Engineer: A tryptophan sits in a helix at the binding site of our target, mycothiol acetyltransferase, among charged and aromatic neighbours. The binder is a nanobody, numbered sequentially rather than by an antibody scheme.

Target: MGREVVIRKATITDAEGKGYVHYHSWNETYTGLIDQEYLDSRSLKKCIESAKNYPQNTYVAIVDNKVIGFSCYLKARDEDLKDAGEINAIYILKDYYGLGIGKRLMDVCYNELSEYSMISLWVLKSNKHAIDFYEHLGFAKDGKEKEIKISEKTKLNEIRMVLDKFR

Starting binder: QVQLQESGGGLVQPGGSLRLSCAASGSSIRDYVVGWYRQAPGKQREPVAISDVGGETNYAEPVKGRFTISRDNAQNKVYLQMNSLKPEDTAVYYCWLYNQRLDDQSWGQGTQVTVSS

Predicted structure:
């Protein structure tokens, strides 16, 4: 029996909860996948500050009055995608996996991106769990990869996945 | 880490105009939400204008119609055109870059804008 999960647009009052999820979910997901020095340079206070500074285009998942997940969407950043939206971020606290919350957070982004024929995302190549999740939702790798330097010592190898809404 | 350097602040009379510039180095701004924030003496820093990666812009109500954010991804610069300036626009203005997926946020050092007779 699951508790009631509320999915709604974020407001500035959700910033503390979003920052909490962002900080902890990154540590939960990327320990062992991203250089520990980079992970250690992050702080809860900075994650909350970022959430306060950019509350737009965000949905939150709430259980027992606590933000436990969020998703973010925007127009696709990649120049080779002419008519695409992008799911920029999706994070859920590990204790709330397996409850269908991820799909619900994706679904609200699909609705916000309904004007686009395609939805894209970038995911760390080594994040098998996330890739499997996106494949179950109908995303497919399109062959694009990129390397992103996030500090002088740390770089991320990401792959792009796409969902063509007219297939 | 992205480093940010603002310029273009100064003293201007009410009704005047200024154009702020923010030069980024260390990484391309193409992948970032870009923005301008301001902080008046004794107040919290507040958003002024934000431009997302796709070019959609958002403005604080007090500046709508008077301020315009723009970006030049090729020159790695962000701009804020400020018209019809008022004394209440007096503040330190900060350039801000953010990539939510990368959890990567950078602030400039700020540039003072003073609107006074």
């Amino acid at each position: 029996m699951g508790r009631e999960v509320v999915i709604r647009k974020a407001t500035i009052t959700d910033a503390e909860g979003k920052g909490y999820v962002h900080y902890h979910s990154w540590n939960e997901t990327y320990t062992g996948l991203i250089d520990q020095e980079y992970l250690d340079s992050r702080s809860l206070k900075k994650c909350i500050e970022s959430a306060k500074n950019y509350p737009q285009n965000t949905y939150v998942a709430i259980v027992d009055n606590k933000v436990i997940g969020f998703s973010c969407y925007l127009k696709a950043r990649d120049e080779d995608l002419k008519d695409a939206g992008e799911i920029n971020a999706i994070y859920i606290l590990k204790d709330y996996y397996g409850l269908g919350i991820g799909k619900r957070l994706m679904d609200v982004c699909y609705n916000e991106l309904s004007e686009y024929s395609m939805i894209s995302l970038w995911v760390l190549k080594s994040n098998k769990h996330a890739i499997d999740f996106y494949e179950h939702l109908g995303f497919a790798k399109d062959g694009k990869e990129k390397e992103i330097k996030i500090s002088e010592k740390t770089k991320l190898n990401e792959i792009r996945m796409v969902l063509d809404k007219f297939r | 880490q992205v480093q940010l350097q603002e310029s273009g602040g100064g003293l201007v009379q009410p009704g005047g105009s200024l154009r702020l510039s923010c030069a980024a180095s260390g990484s391309s701004i193409r992948d970032y939400v870009v923005g301008w924030y301001r902080q008046a003496p004794g107040k919290q820093r507040e958003p002024v204008a934000i431009s997302d990666v796709g070019g959609e812009t958002n403005y604080a109500e007090p500046v709508k119609g008077r301020f315009t954010i723009s970006r030049d991804n090729a020159q790695n610069k962000v701009y804020l055109q400020m018209n019809s300036l008022k004394p209440e626009d007096t503040a330190v203005y900060y350039c801000w870059l953010y990539n939510q997926r990368l959890d990567d946020q950078s602030w400039g050092q700020g540039t003072q804008v003073t609107v006074s007779s």

Analyst: Every structure here is modelled, and every effect on binding is predicted from those models, not measured.

Engineer: Would R101W, in the binder's CDR3, disrupt binding?

Analyst: No, predicted binding looks undisturbed. Arginine forms a salt bridge with target E158 but sits near the positive R77 and K146. Tryptophan instead lies against target W26, Y30, I148 and L156 and hydrogen-bonds to Y30 and Y91, perhaps an even trade. The starting design remains the incumbent.

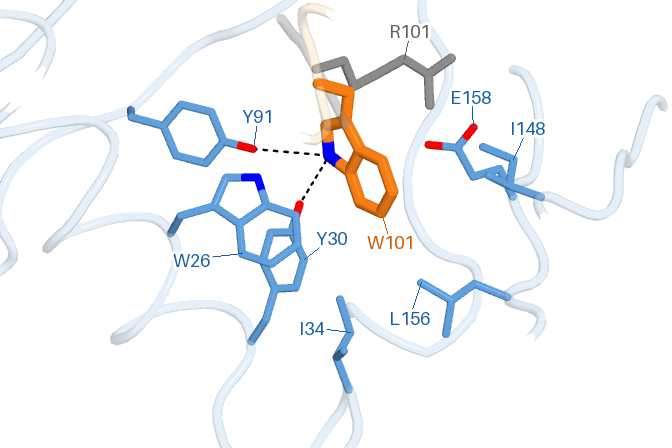
R101W near target W26, Y30 and Y91, with the old side chain gray, the new one orange and target residues blue. Only one of the repeated predictions is pictured each time, with dashes for its possible hydrogen bonds; the description keeps to bonds found in a majority of the models.

Engineer: Does N58H in CDR2 weaken or strengthen the grip?

Analyst: Neither, the modelled grip is essentially unchanged. Asparagine grazes target Q56, and histidine rests more fully against it without evident benefit. The mutation is not kept.

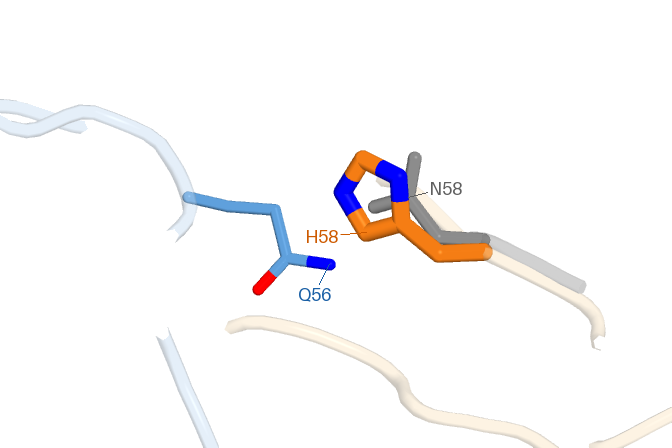
N58H beside target Q56.

Engineer: Would R101K compromise the hold?

Analyst: Unlikely; the predicted hold stays about the same. Lysine preserves the charge and the salt bridge to target E158, and bonds to the backbone of W122. Binder R30 loses its bridge to target E79. The incumbent stands.

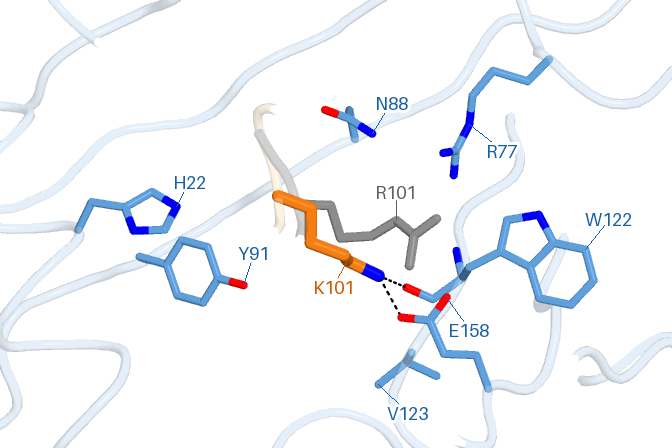
R101K among target H22, W122 and E158.

Engineer: Should I prioritize Q105E in CDR3?

Analyst: Yes, predicted binding rises, and this mutant becomes the incumbent. Glutamate keeps the hydrogen bonds to target S50 and N53, drops the one to E49 and packs against S50. Binder R101 also gains a salt bridge to target E86 and a backbone bond to W26, so the benefit may be partly indirect.

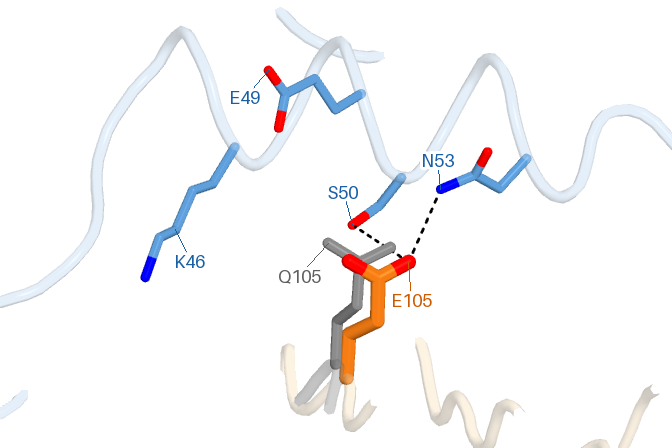
Q105E beside target E49, S50 and N53.

Engineer: Does R101L leave the target bound more firmly than the new incumbent does?

Analyst: No, far less firmly in the prediction. Leucine cannot replace arginine's salt bridges to target E86 and E158, which may be the cause, but the mutant has no reliable pose from which to read new contacts.

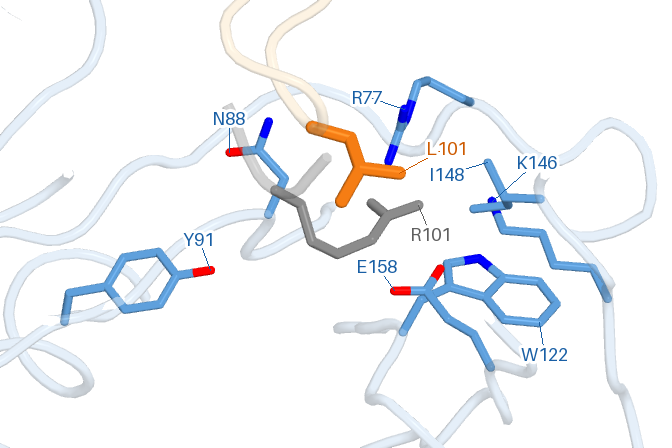
R101L near target N88, W122 and E158.

Engineer: Would N99S with D103R, both in CDR3, disrupt binding?

Analyst: Yes, predicted binding is severely disrupted, and the mutant cannot be placed with confidence. Binder N99 only brushes target N88, whereas binder D103 nestles against target H22 and W26 and pairs with R42. Reversing that charge could cause repulsion, though the two mutations are not separated.

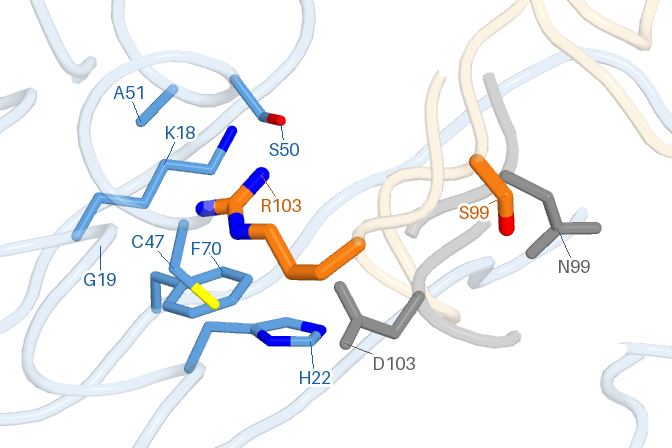
D103R and N99S with target K18, H22, C47 and S50.

Engineer: Do V53P in CDR2 and Q100E in CDR3 together weaken or strengthen the grip?

Analyst: They strengthen the predicted grip, and both are carried forward. Proline touches target L74 and R77, as valine does. Glutamate turns a hydrogen bond with target K18 into a salt bridge and keeps the backbone bond to H22. That charge pairing is a plausible reason, but neither mutation appears alone.

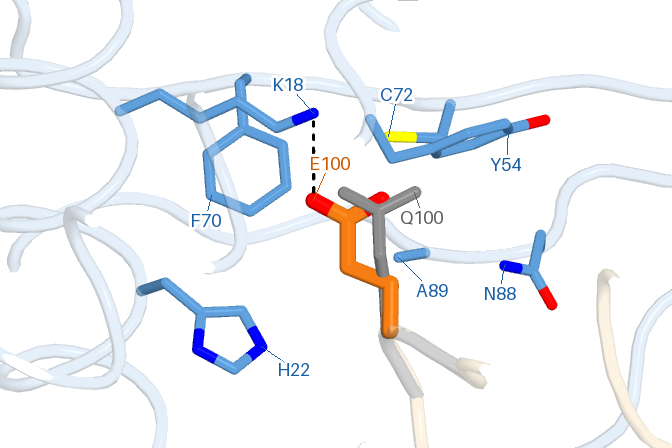
Q100E among target K18, H22 and F70.

Engineer: Would R30S in CDR1 compromise the hold?

Analyst: Unlikely; the hold is predicted to tighten, making this the incumbent. Serine gives up arginine's salt bridge to target E79 and finds no stable partner, while binder N99 gains a hydrogen bond to target N88. The local contacts do not explain the gain.

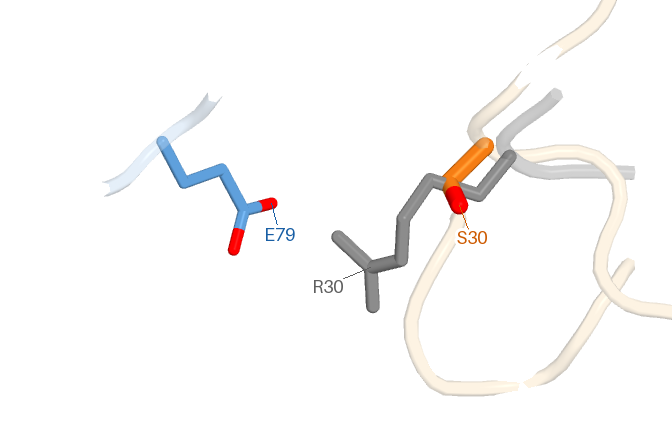
R30S beside target E79.

Engineer: Should I prioritize R101L on this background?

Analyst: No, predicted binding falls steeply. Arginine bridges to target E86 and E158, bonds to N88 and lies against W122. Leucine settles on target W26 with backbone bonds to H22 and W26, and the binder shifts position. A plain hydrocarbon seems a poor match for those acidic partners.

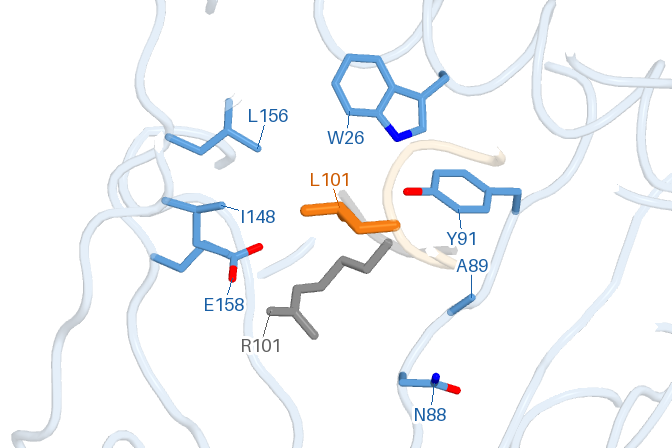
R101L among target W26, N88 and E158.

Engineer: Does pairing N58S with R101L leave the target bound more firmly than the incumbent does?

Analyst: No, far less firmly, as modelled. Serine only skims target Q56, where asparagine has no lasting contact. Leucine again trades the salt bridges for target W26, and the pose moves. R101L alone already produces a large loss, and N58S does not rescue it.

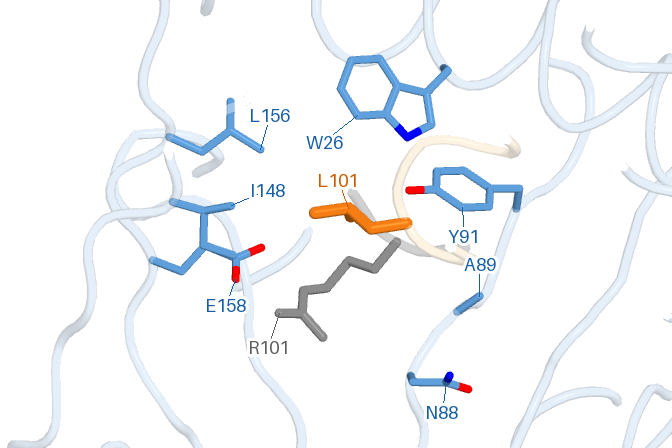
R101L in the double mutant, near target W26, N88 and E158.

Engineer: Would D103G disrupt binding?

Analyst: Yes, predicted binding weakens. Glycine makes backbone hydrogen bonds to target H22 and S50 but forfeits aspartate's packing and its salt bridge with R42. Binder R101 also loses its bridge to target E86, suggesting that the aspartate helps seat the loop.

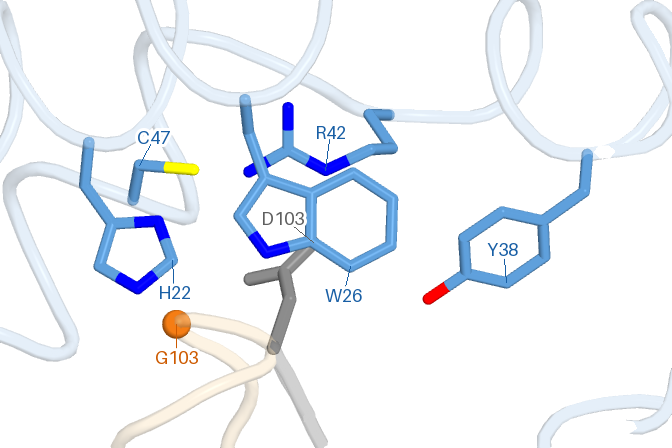
D103G near target H22, W26, Y38 and R42.

Engineer: Does W96H in CDR3 weaken or strengthen the grip?

Analyst: It weakens the computed grip. Tryptophan's broad ring covers target N53 and Y54, while histidine holds no steady contact. The smaller ring probably cannot span that surface.

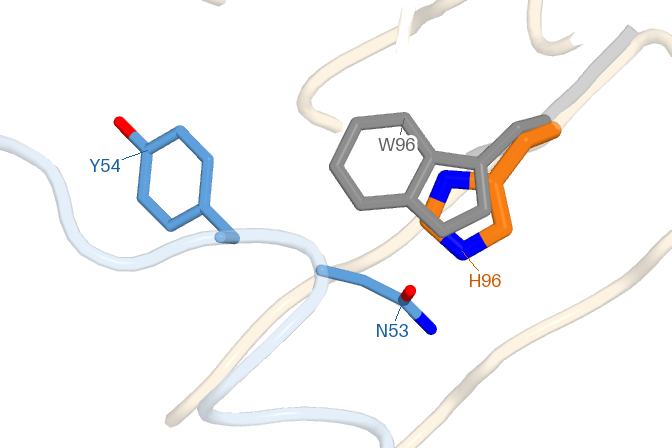
W96H beside target N53 and Y54.

Engineer: Would E56G in CDR2 with E100I compromise the hold?

Analyst: Yes, the predicted hold loosens. Glycine loses the contact with target K75. Isoleucine packs against target Y54, C72 and N88 but lacks the salt bridge to K18 and the backbone bond to H22. Each mutation removes an acid beside a lysine, so either could contribute.

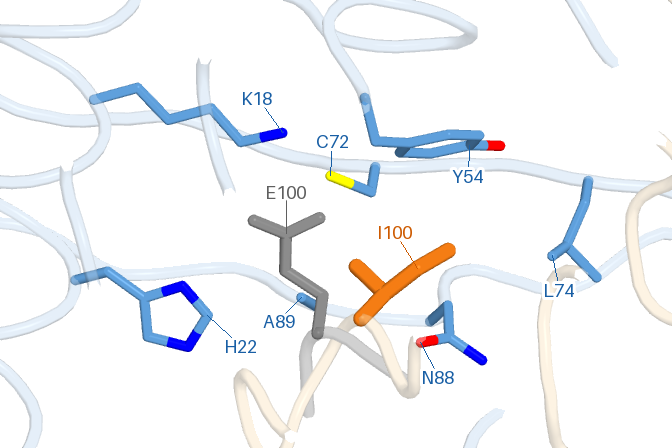
E100I among target K18, Y54, C72 and N88.

Engineer: Should I prioritize R101Y?

Analyst: No, predicted binding falls sharply. Tyrosine hydrogen-bonds to target Y30 and E158 and touches L156, but both salt bridges go. Charge may not be the whole story, since tryptophan is tolerated in the starting design. There, arginine has no bridge to target E86, so there may be less to lose.

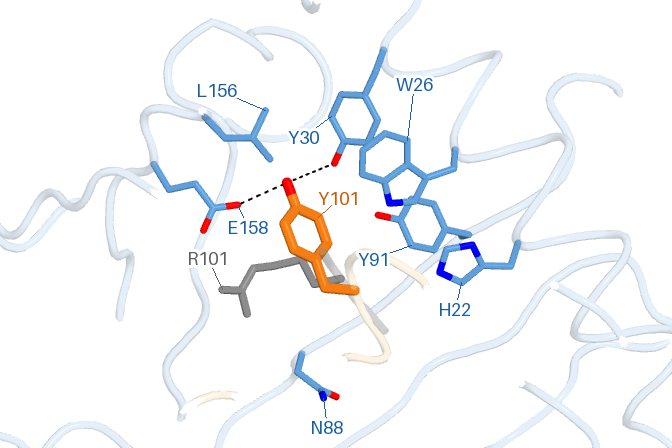
R101Y among target Y30, L156 and E158.

Engineer: Does L102F in CDR3 leave the target bound more firmly?

Analyst: No, it is predicted to bind far less firmly. Phenylalanine keeps leucine's contacts with target I148 and I150 and adds L156. However, binder Q1 loses its backbone bond to target I150, and binder N99 its bond to target N88. The bulkier ring may nudge its neighbours out of place.

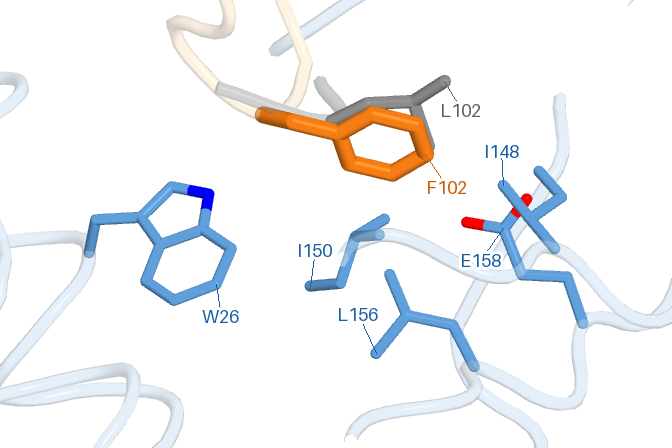
L102F against target I148, I150 and L156.

Engineer: Would Y98M in CDR3 disrupt binding?

Analyst: No, modelled binding looks undisturbed. Methionine covers target S50 and Y54 as tyrosine does, which suggests that packing matters more here than the ring or hydroxyl. The incumbent keeps its tyrosine.

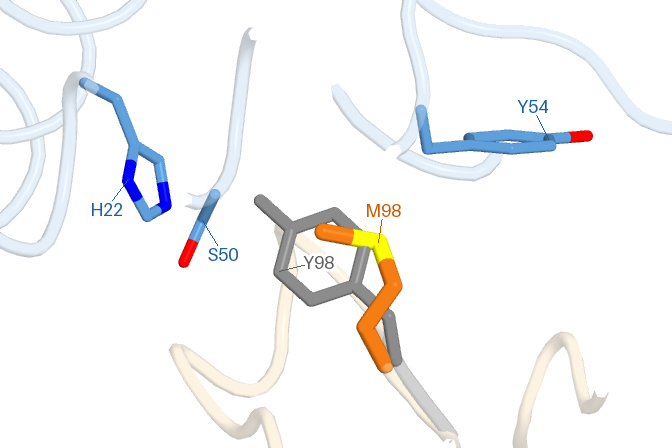
Y98M beside target H22, S50 and Y54.

Engineer: Does Y32P in CDR1 weaken or strengthen the grip?

Analyst: It greatly weakens the predicted grip. Tyrosine scarcely reaches target I148 and proline makes no stable contact, so direct packing explains little. Proline may distort the loop, since binder S27 and Q1 lose their bonds to the backbone of target K149 and I150.

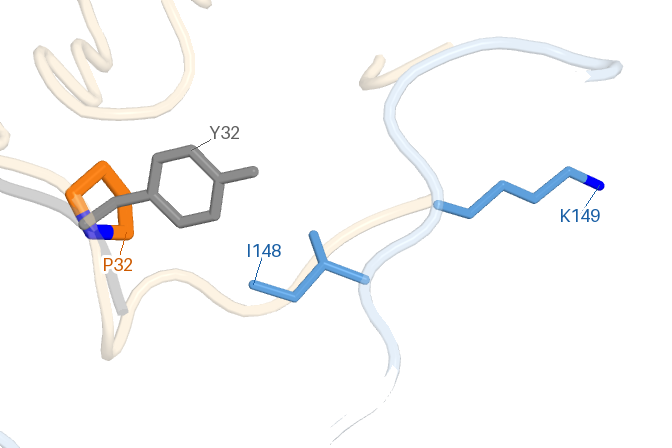
Y32P near target I148 and K149.

Engineer: Which design is best overall?

Analyst: The incumbent carrying R30S, V53P, Q100E and Q105E. It is predicted to bind far better than the start, with a confidently modelled interface.

Final binder: QVQLQESGGGLVQPGGSLRLSCAASGSSISDYVVGWYRQAPGKQREPVAISDPGGETNYAEPVKGRFTISRDNAQNKVYLQMNSLKPEDTAVYYCWLYNERLDDESWGQGTQVTVSS

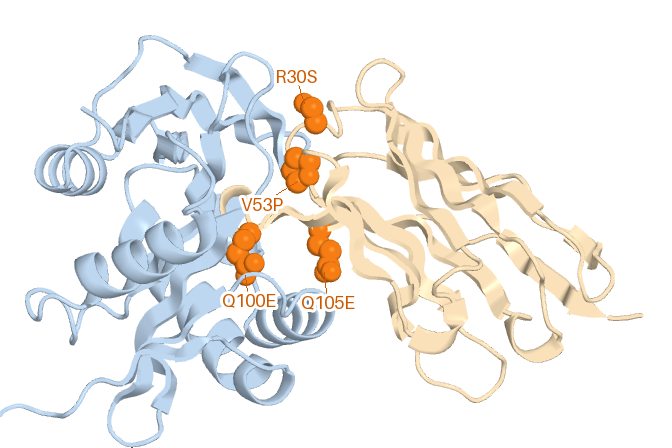
The whole final complex, with the target pale blue, the binder pale orange and side chains that differ from the start as orange spheres.

Engineer: What does this target want from a binder?

Analyst: The predictions favor a CDR3 that matches the site's mixed charges: E100 facing target K18, R101 facing target E86 and E158, and D103 facing target R42, with E105 hydrogen-bonding to target S50 and N53. Around these, they favor a broad ring at binder position 96 and tyrosine or methionine at 98 against target Y54, plus leucine at 102 against target I148 and I150. Serine is preferred to arginine at binder position 30, while proline at 53 is supported only alongside E100.

They argue against leucine or tyrosine at binder position 101, stripping the acid from 103, shrinking 96 to histidine, enlarging 102 to phenylalanine and placing proline at 32. Many weaker mutants also lose the bonds from binder Q1, S27 or N99, so those look worth preserving.